The starting design was a 90-residue minibinder that laid two helices against the strands and neighbouring loops of a DUF2513 domain-containing protein from Loigolactobacillus coryniformis.

Target sequence: MKLNHDCIRAVLLELEDRLSLNGLLLPNDLEAFNSYQKFGEDEFIYCLDKLIEAGFLVGYIQRLDDSIYTYSVSSITWNGHEYLDTIRDNKVWHDSKKIASKFTSVSLSLMSEIASKVILKSLHLDEL

Starting binder: QRKLSEEEIEYFVEQHQRVLQEIFNVYKNKLMSKKEAKELIDFIEDFIRKVQAGEATSEEVDMYLELIEAAGDPEKFAEAAKEVLRKLKQ

Backbone model:
């Protein structure tokens, strides 16, 4: 599956709204997410897996086979918050996607760099 | 509904991944069917949600504690798990 950056952004925004300091979100909680309903189970779980792998979330996915698995999210990491803040703004996100569309695929790291430059350009700081 | 202390809630939440891991272990060792494993996972996940919401019953707490006490012995855990599943169908 290709990484869906719209799903990644939607999941992060919704997690920020739903997580508490000592919270733990399990499949019952996560299945109720608007992003889960919008993108579907496979896309949503793939996004969680990549966010955990990238170090943006504290959580786990444990697979026994295709039909038996469990997953959780307990927090957004510092790096996860940094990324979310970069891509949170709708205009920044729209402009970042336009730039990213010029490439076959874009990593989370590259998307973060694109969004940072979009922010700097909108503030007239891109010469720094 | 059973009133749980903050410390009891933290303990139950902390143990959930260990209990889930034991379910996977006994399933992998063929001590539990796929259906039983799925139903038990559903119970654990729903129980933890209830614990965090203050909605768990004394019966659910007792069933969860039986699983924790049997963890570490695959055959004892499988027996405790089947008893929990029987209680859930009542």
């Amino acid at each position: 599956m290709k990484l869906n950056h719209d799903c990644i952004r939607a999941v992060l925004l919704e997690l920020e709204d739903r997580l508490s300091l000592n919270g733990l979100l399990l499949p019952n909680d996560l299945e109720a997410f608007n992003s889960y309903q919008k993108f579907g189970e496979d896309e949503f779980i793939y996004c969680l897996d990549k966010l955990i792998e990238a170090g943006f979330l504290v959580g786990y996915i444990q697979r026994l086979d295709d039909s038996i698995y469990t997953y959780s999210v307990s927090s957004i990491t510092w790096n996860g918050h940094e990324y979310l803040d970069t891509i949170r703004d709708n205009k920044v996100w729209h402009d970042s996607k336009k730039i990213a569309s010029k490439f076959t695929s874009v990593s989370l790291s590259l998307m973060s760099e694109i969004a940072s430059k979009v922010i700097l350009k909108s503030l007239h700081l891109d010469e720094l | 509904q059973r009133k749980l202390s903050e410390e009891e809630i933290e303990y139950f939440v902390e143990q959930h991944q260990r209990v889930l891991q034991e379910i996977f272990n006994v399933y992998k060792n063929k001590l539990m069917s796929k259906k039983e494993a799925k139903e038990l996972i559903d119970f654990i996940e729903d129980f933890i949600r209830k614990v965090q919401a203050g909605e768990a019953t004394s019966e659910e707490v007792d069933m969860y504690l039986e699983l924790i006490e049997a963890a570490g012995d695959p055959e004892k855990f499988a027996e405790a798990a089947k008893e929990v599943l029987r209680k859930l169908k009542q």

All structures and binding effects described here were computed by a prediction model, not measured at the bench.

On the binder's first helix, His16, Gln17, Gln21 and Phe24 met a target surface formed by Leu24, Tyr60, Gln62 and Thr70, while Tyr27 reached target Leu64 and Ile68. The second helix ran from Lys34, beside target Ser67, to Gln52, at target Leu24. Below, residues belong to the binder unless assigned to the target. Each step altered the parent sequence, meaning the best design so far, and only improvements were carried forward.

The first step, Q17Y, replaced a glutamine resting on target Tyr60. With it in place, predicted binding was about the same as for the parent sequence. The tyrosine kept that contact and hydrogen-bonded to target Ser72, but His16 and Gln52 lost hydrogen bonds, which may have cancelled the gain.

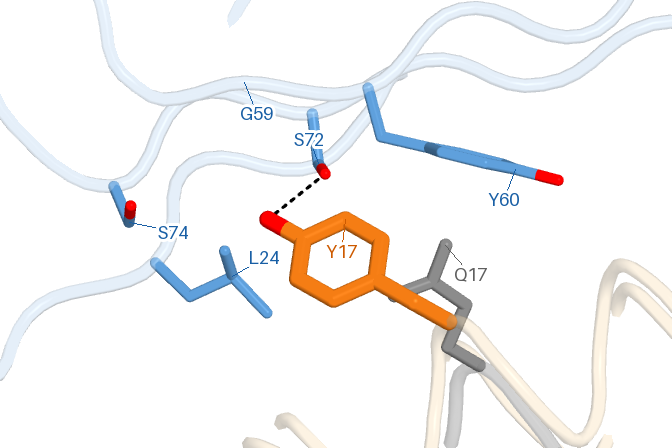
Q17Y near target Tyr60 and Ser72, with the old side chain gray, the new one orange and target residues blue. Each close-up shows one of several predicted models, with close polar atoms joined by dashes; the text goes by what most predictions agree on, which may be fewer bonds.

H16R changed a histidine that touched target Leu24 and hydrogen-bonded to target Tyr60. Modelled binding deteriorated. The variant could not be placed reliably on the target, leaving no contacts to explain why.

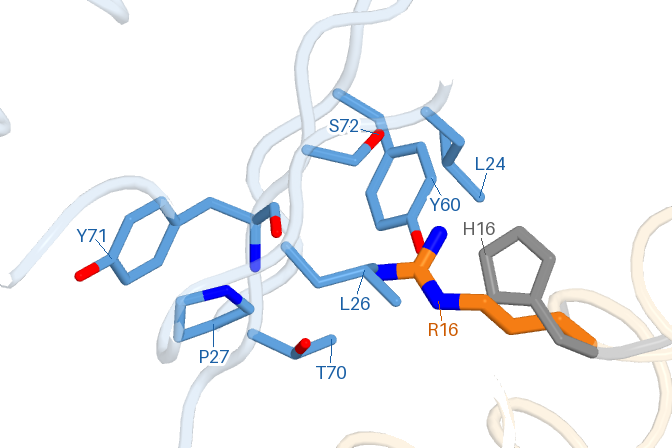
H16R, superimposed on the parent's pose, near target Leu24 and Tyr60.

H16Q revisited that histidine together with E45N, whose glutamate lay against target Pro27 and hydrogen-bonded to target Thr70. The pair was predicted to lower affinity. No dependable arrangement emerged, and neither substitution could be blamed alone.

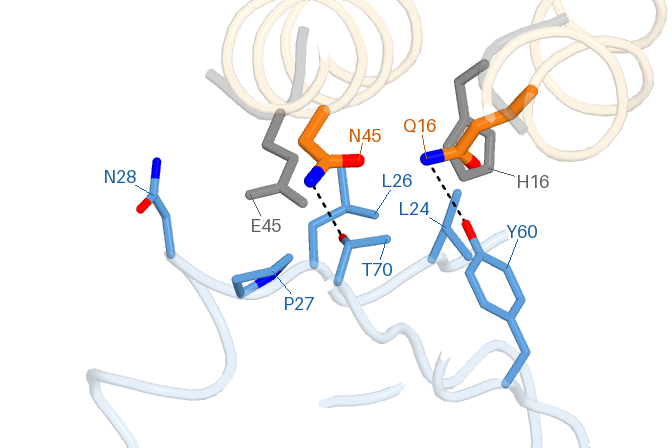
H16Q and E45N near target Leu24, Pro27, Tyr60 and Thr70.

Q17V and K28Y replaced the glutamine on target Tyr60 and a first-helix lysine grazing target Leu64. Computed affinity seemed unchanged. Val17 still met target Tyr60, while Tyr28 leaned on target Leu64 and hydrogen-bonded to the backbone of target Arg63. The added contacts brought no evident benefit.

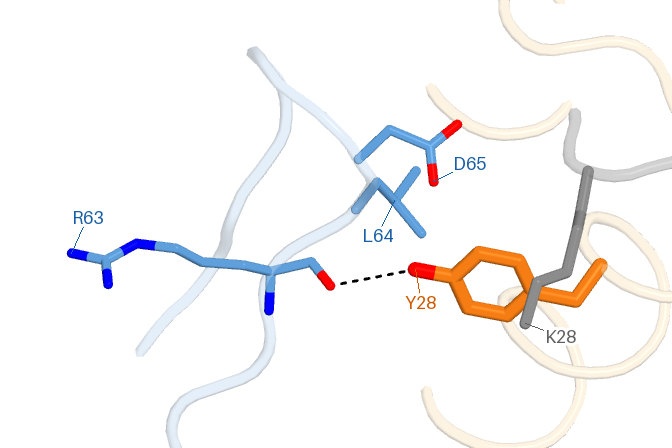
K28Y beside target Arg63, Leu64 and Asp65.

Q52R altered the glutamine that hydrogen-bonded to the backbone of target Leu24. With arginine there, expected binding roughly matched that of the parent sequence. Arg52 kept the bond and also rested against that leucine, suggesting that either side chain could serve the backbone group.

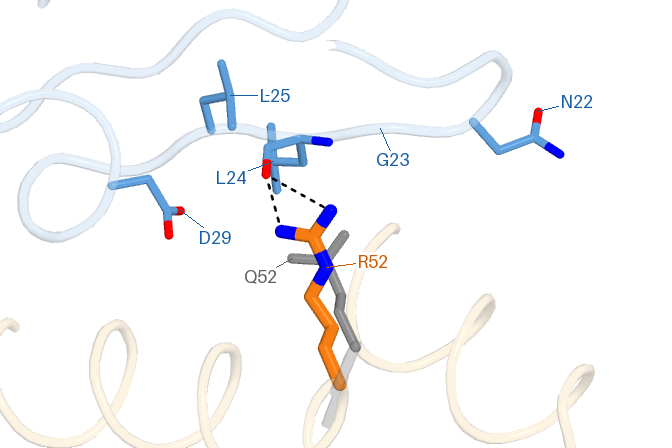
Q52R beside target Gly23, Leu24 and Leu25.

Y27W enlarged a ring lying against target Leu64 and Ile68. Predicted binding remained comparable. Tryptophan retained only the leucine contact, but Lys38 picked up target Ile68, so the interface seems to have traded contacts about evenly.

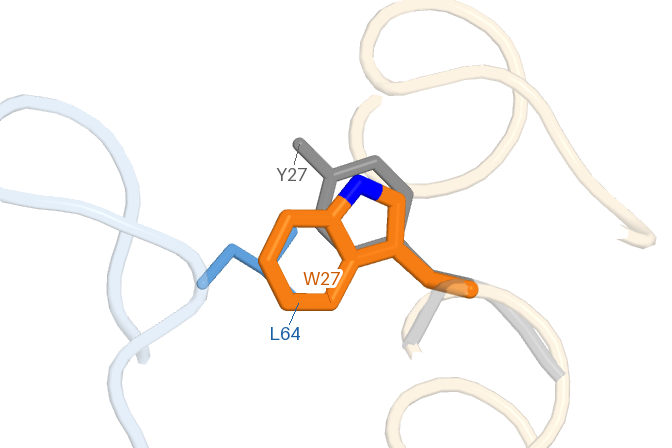
Y27W beside target Leu64, with the parent superimposed on the variant's pose.

I41W replaced a second-helix isoleucine that only brushed target Ile68. The model classed it as affinity-lowering and gave no trustworthy placement. Tryptophan may have been too bulky, since a light contact need not mean there is room to spare.

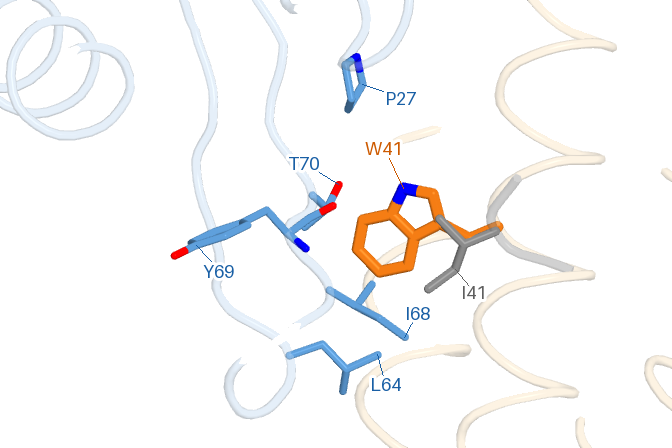
I41W near target Ile68, Tyr69 and Thr70.

F24G removed a first-helix ring that sat on target Gln62 and Thr70. Computed affinity appeared far higher, and this variant became the parent sequence. Gly24 scarcely reached target Gln62, but the binder shifted, bringing Gln21 against target Tyr60, Tyr27 against target Asp65 and Lys38 against target Leu64. His16 lost its bond to target Tyr60, and Ile48 left target Leu26. Glycine usually destabilizes helices, so the likelier benefit was the removal of a rigid ring that had obstructed a better fit.

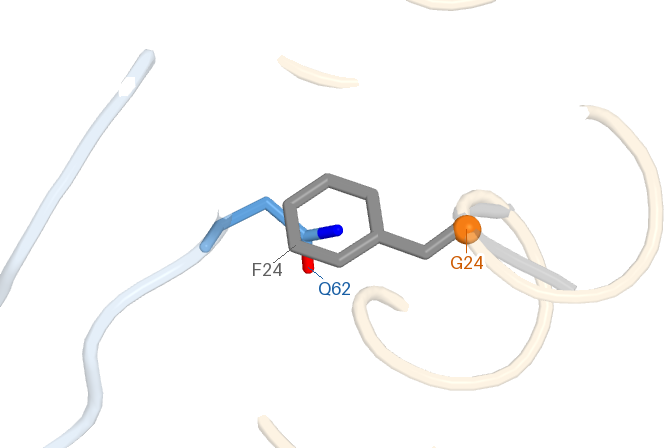
F24G beside target Gln62, with the earlier binder superimposed on the variant's pose.

K34R changed a lysine that now formed a salt bridge with target Asp65. With it in place, predicted binding was weaker than for the parent sequence. Arginine kept the bridge and reached target Ser67 and Ile68, but Tyr27 no longer rested on target Asp65, and Lys38 left target Leu64 and Tyr69. Its larger charged group may have displaced these neighbours.

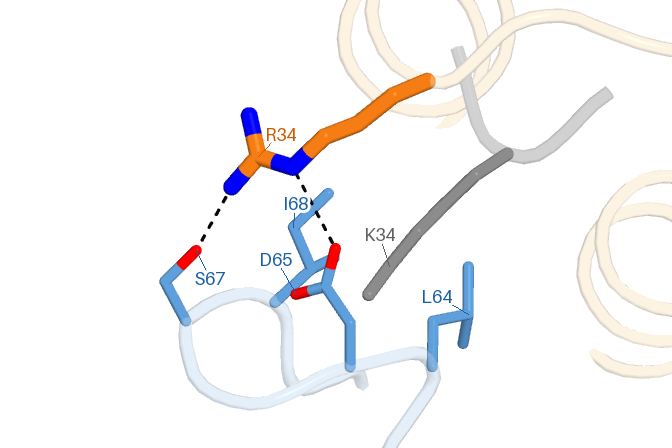
K34R near target Asp65, Ser67 and Ile68.

L20I reshaped a first-helix leucine lying on target Tyr60. Modelled binding deteriorated sharply. Isoleucine touched target Tyr60 and Gln62, while Gln21 lost its contact with that tyrosine. Branching nearer the backbone perhaps spoiled the fit, though the contacts hardly explained so large a loss.

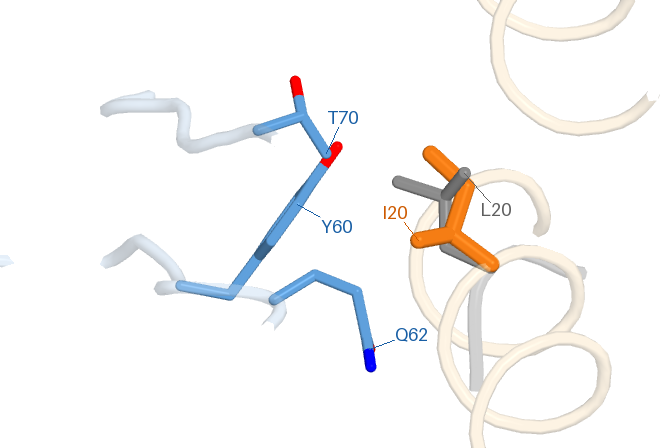
L20I near target Tyr60, Gln62 and Thr70.

D42N neutralized a second-helix aspartate that hydrogen-bonded to target Tyr69. It was predicted to be strongly affinity-lowering. Asparagine found no lasting partner, and Val13, Gln21 and Tyr27 lost contacts too. A charged carboxylate generally accepts hydrogen bonds more strongly than an amide, so Asp42 probably helped anchor the shifted binder.

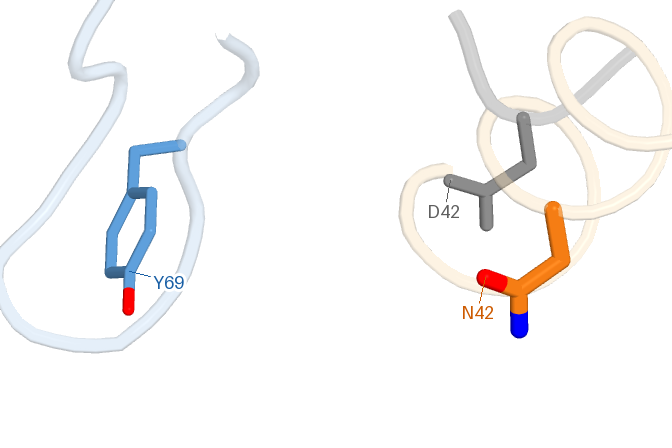
D42N beside target Tyr69.

H16R was then tried on this parent sequence, where the histidine touched target Leu24 and hydrogen-bonded to target Ser72. Predicted affinity came out higher, and the substitution was kept. Arginine lay against target Leu26 and hydrogen-bonded to target Thr70, Ser72 and the backbone of Tyr71. The same substitution had hurt the starting design, so the shift after F24G had presumably brought these partners within reach of its long, donor-rich side chain.

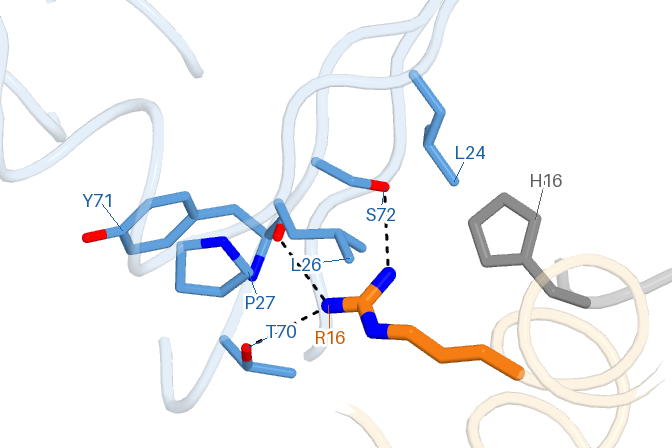
H16R near target Leu26, Thr70, Tyr71 and Ser72.

L20N put a polar residue in place of the leucine, which now touched target Tyr60 and Thr70. With it, expected binding was far weaker than for the parent sequence. Asparagine met only the tyrosine, and Arg16 lost its hold on target Leu26, Thr70 and Tyr71. Taken with L20I, this suggested that both leucine's shape and its nonpolar character mattered.

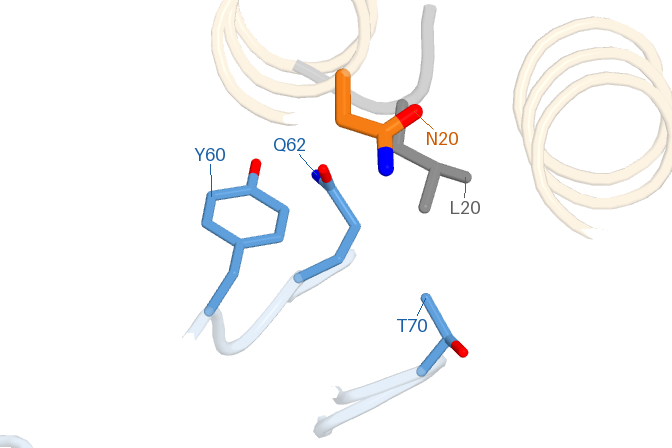
L20N near target Tyr60, Gln62 and Thr70.

Q17R introduced a charge where glutamine still rested on target Tyr60. Computed binding deteriorated greatly. Arg17 kept that contact and bonded to the backbone of target Gly59, but Arg16 lost hydrogen bonds and Leu20 left target Thr70. Tyrosine and valine had been tolerated before the shift, whereas arginine's new bond may have drawn the helix away from more valuable partners.

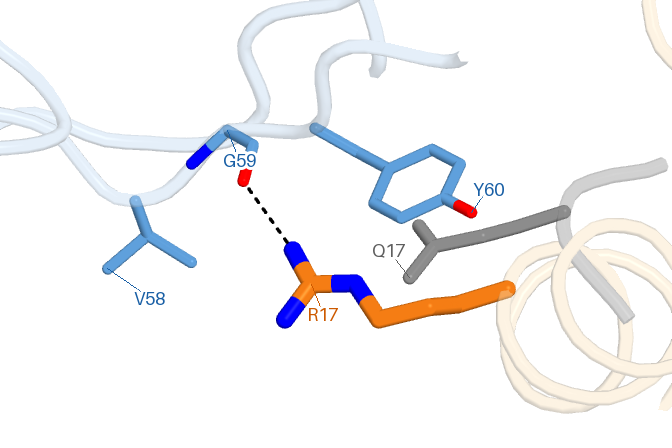
Q17R beside target Val58, Gly59 and Tyr60.

E45D shortened the glutamate that both touched and hydrogen-bonded to target Thr70. It was predicted to enhance affinity and joined the parent sequence. Aspartate kept the bond, while Val13 met target Leu24, Lys34 met target Tyr69 and Ile48 regained target Leu26. Some contacts with target Leu64 and Tyr71 disappeared, but the shorter acid plausibly let the helices settle more favorably.

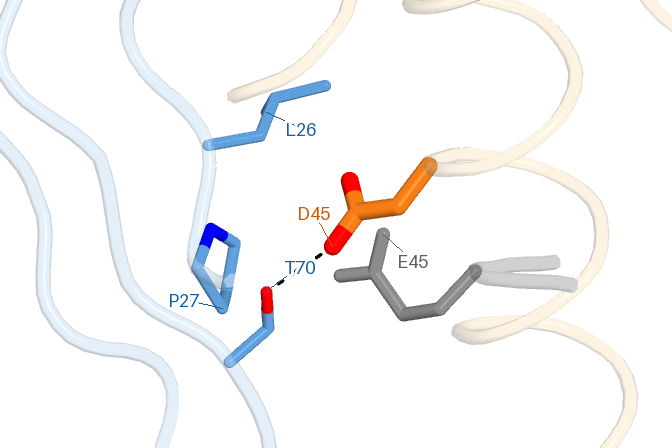
E45D near target Leu26, Pro27 and Thr70.

E10H and Q52M replaced a first-helix glutamate skimming target Asn22 and the glutamine bonded to target Leu24. Modelled affinity seemed the same as the parent's. His10 made no persistent contact, and Met52 lay against target Leu24 and Leu26, possibly making up for the lost hydrogen bond with nonpolar contact.

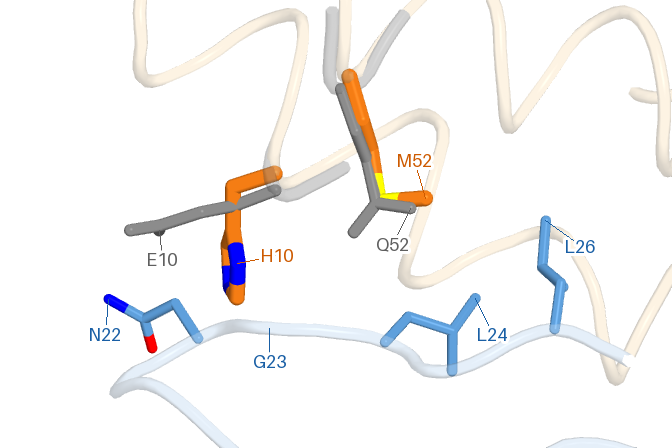
E10H and Q52M near target Asn22, Leu24 and Leu26.

G24R restored a side chain where glycine only just reached target Gln62 and Leu64. With it in place, predicted binding was about level with the parent sequence. Arginine lay along target Leu64, and Leu20 gained a backbone hydrogen bond to target Gln62. Smallness was apparently not essential here, perhaps because a flexible chain could bend aside where phenylalanine could not.

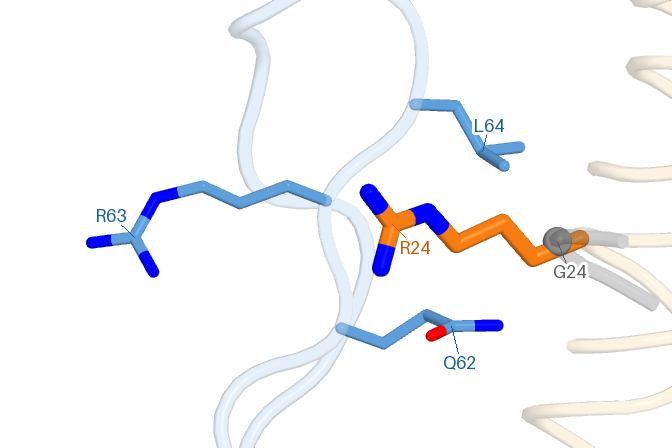
G24R beside target Gln62, Arg63 and Leu64.

E10I and R49S changed the glutamate near target Asn22 and a second-helix arginine that grazed target Leu26. Predicted binding improved, and both were kept. Ile10 settled against target Asn22, Ser49 remained marginal, and Leu20 gained the backbone bond to target Gln62. Closer contact at the edge of the site may have helped, but neither substitution was tested alone.

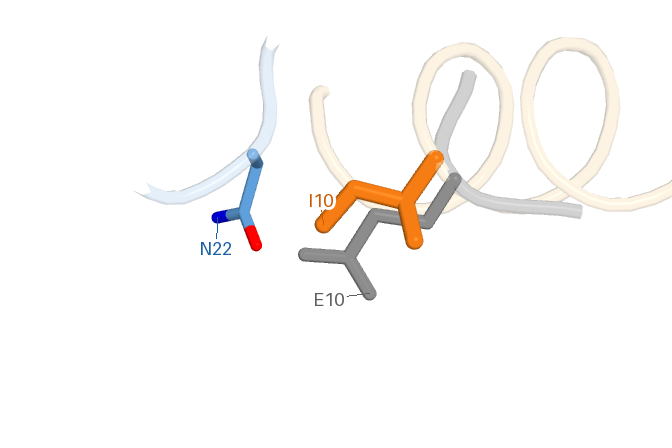
E10I beside target Asn22.

The best design overall thus carried E10I, H16R, F24G, E45D and R49S. It was predicted to bind far better than the starting design, with a confidently modelled interface.

Final binder: QRKLSEEEIIYFVEQRQRVLQEIGNVYKNKLMSKKEAKELIDFIDDFISKVQAGEATSEEVDMYLELIEAAGDPEKFAEAAKEVLRKLKQ

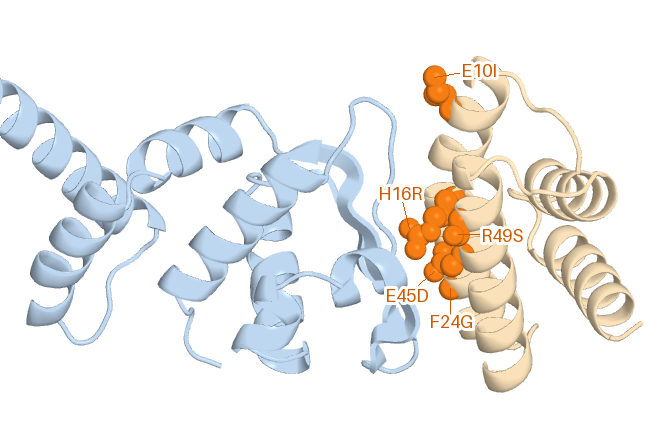
The final complex, with the target pale blue, the binder pale orange and side chains that differ from the start as orange spheres.

Against this target, the predictions favored a first helix with leucine at position 20 on target Tyr60 and Thr70, and glycine or flexible arginine rather than phenylalanine at 24. Once that ring was gone, they favored arginine at 16, bonding to target Thr70 and Ser72. On the second helix, they favored aspartates at 42 and 45 for target Tyr69 and Thr70, and lysine at 34 opposite target Asp65. Nonpolar Val13 and Ile48 covered target Leu24 and Leu26, Ile10 and Ser49 helped as a pair, and positions 27 and 52 tolerated the alternatives tried. The predictions argued against isoleucine or asparagine at 20, tryptophan at 41, asparagine at 42, and arginine at 17 or 34, where new contacts came at the expense of neighbouring ones.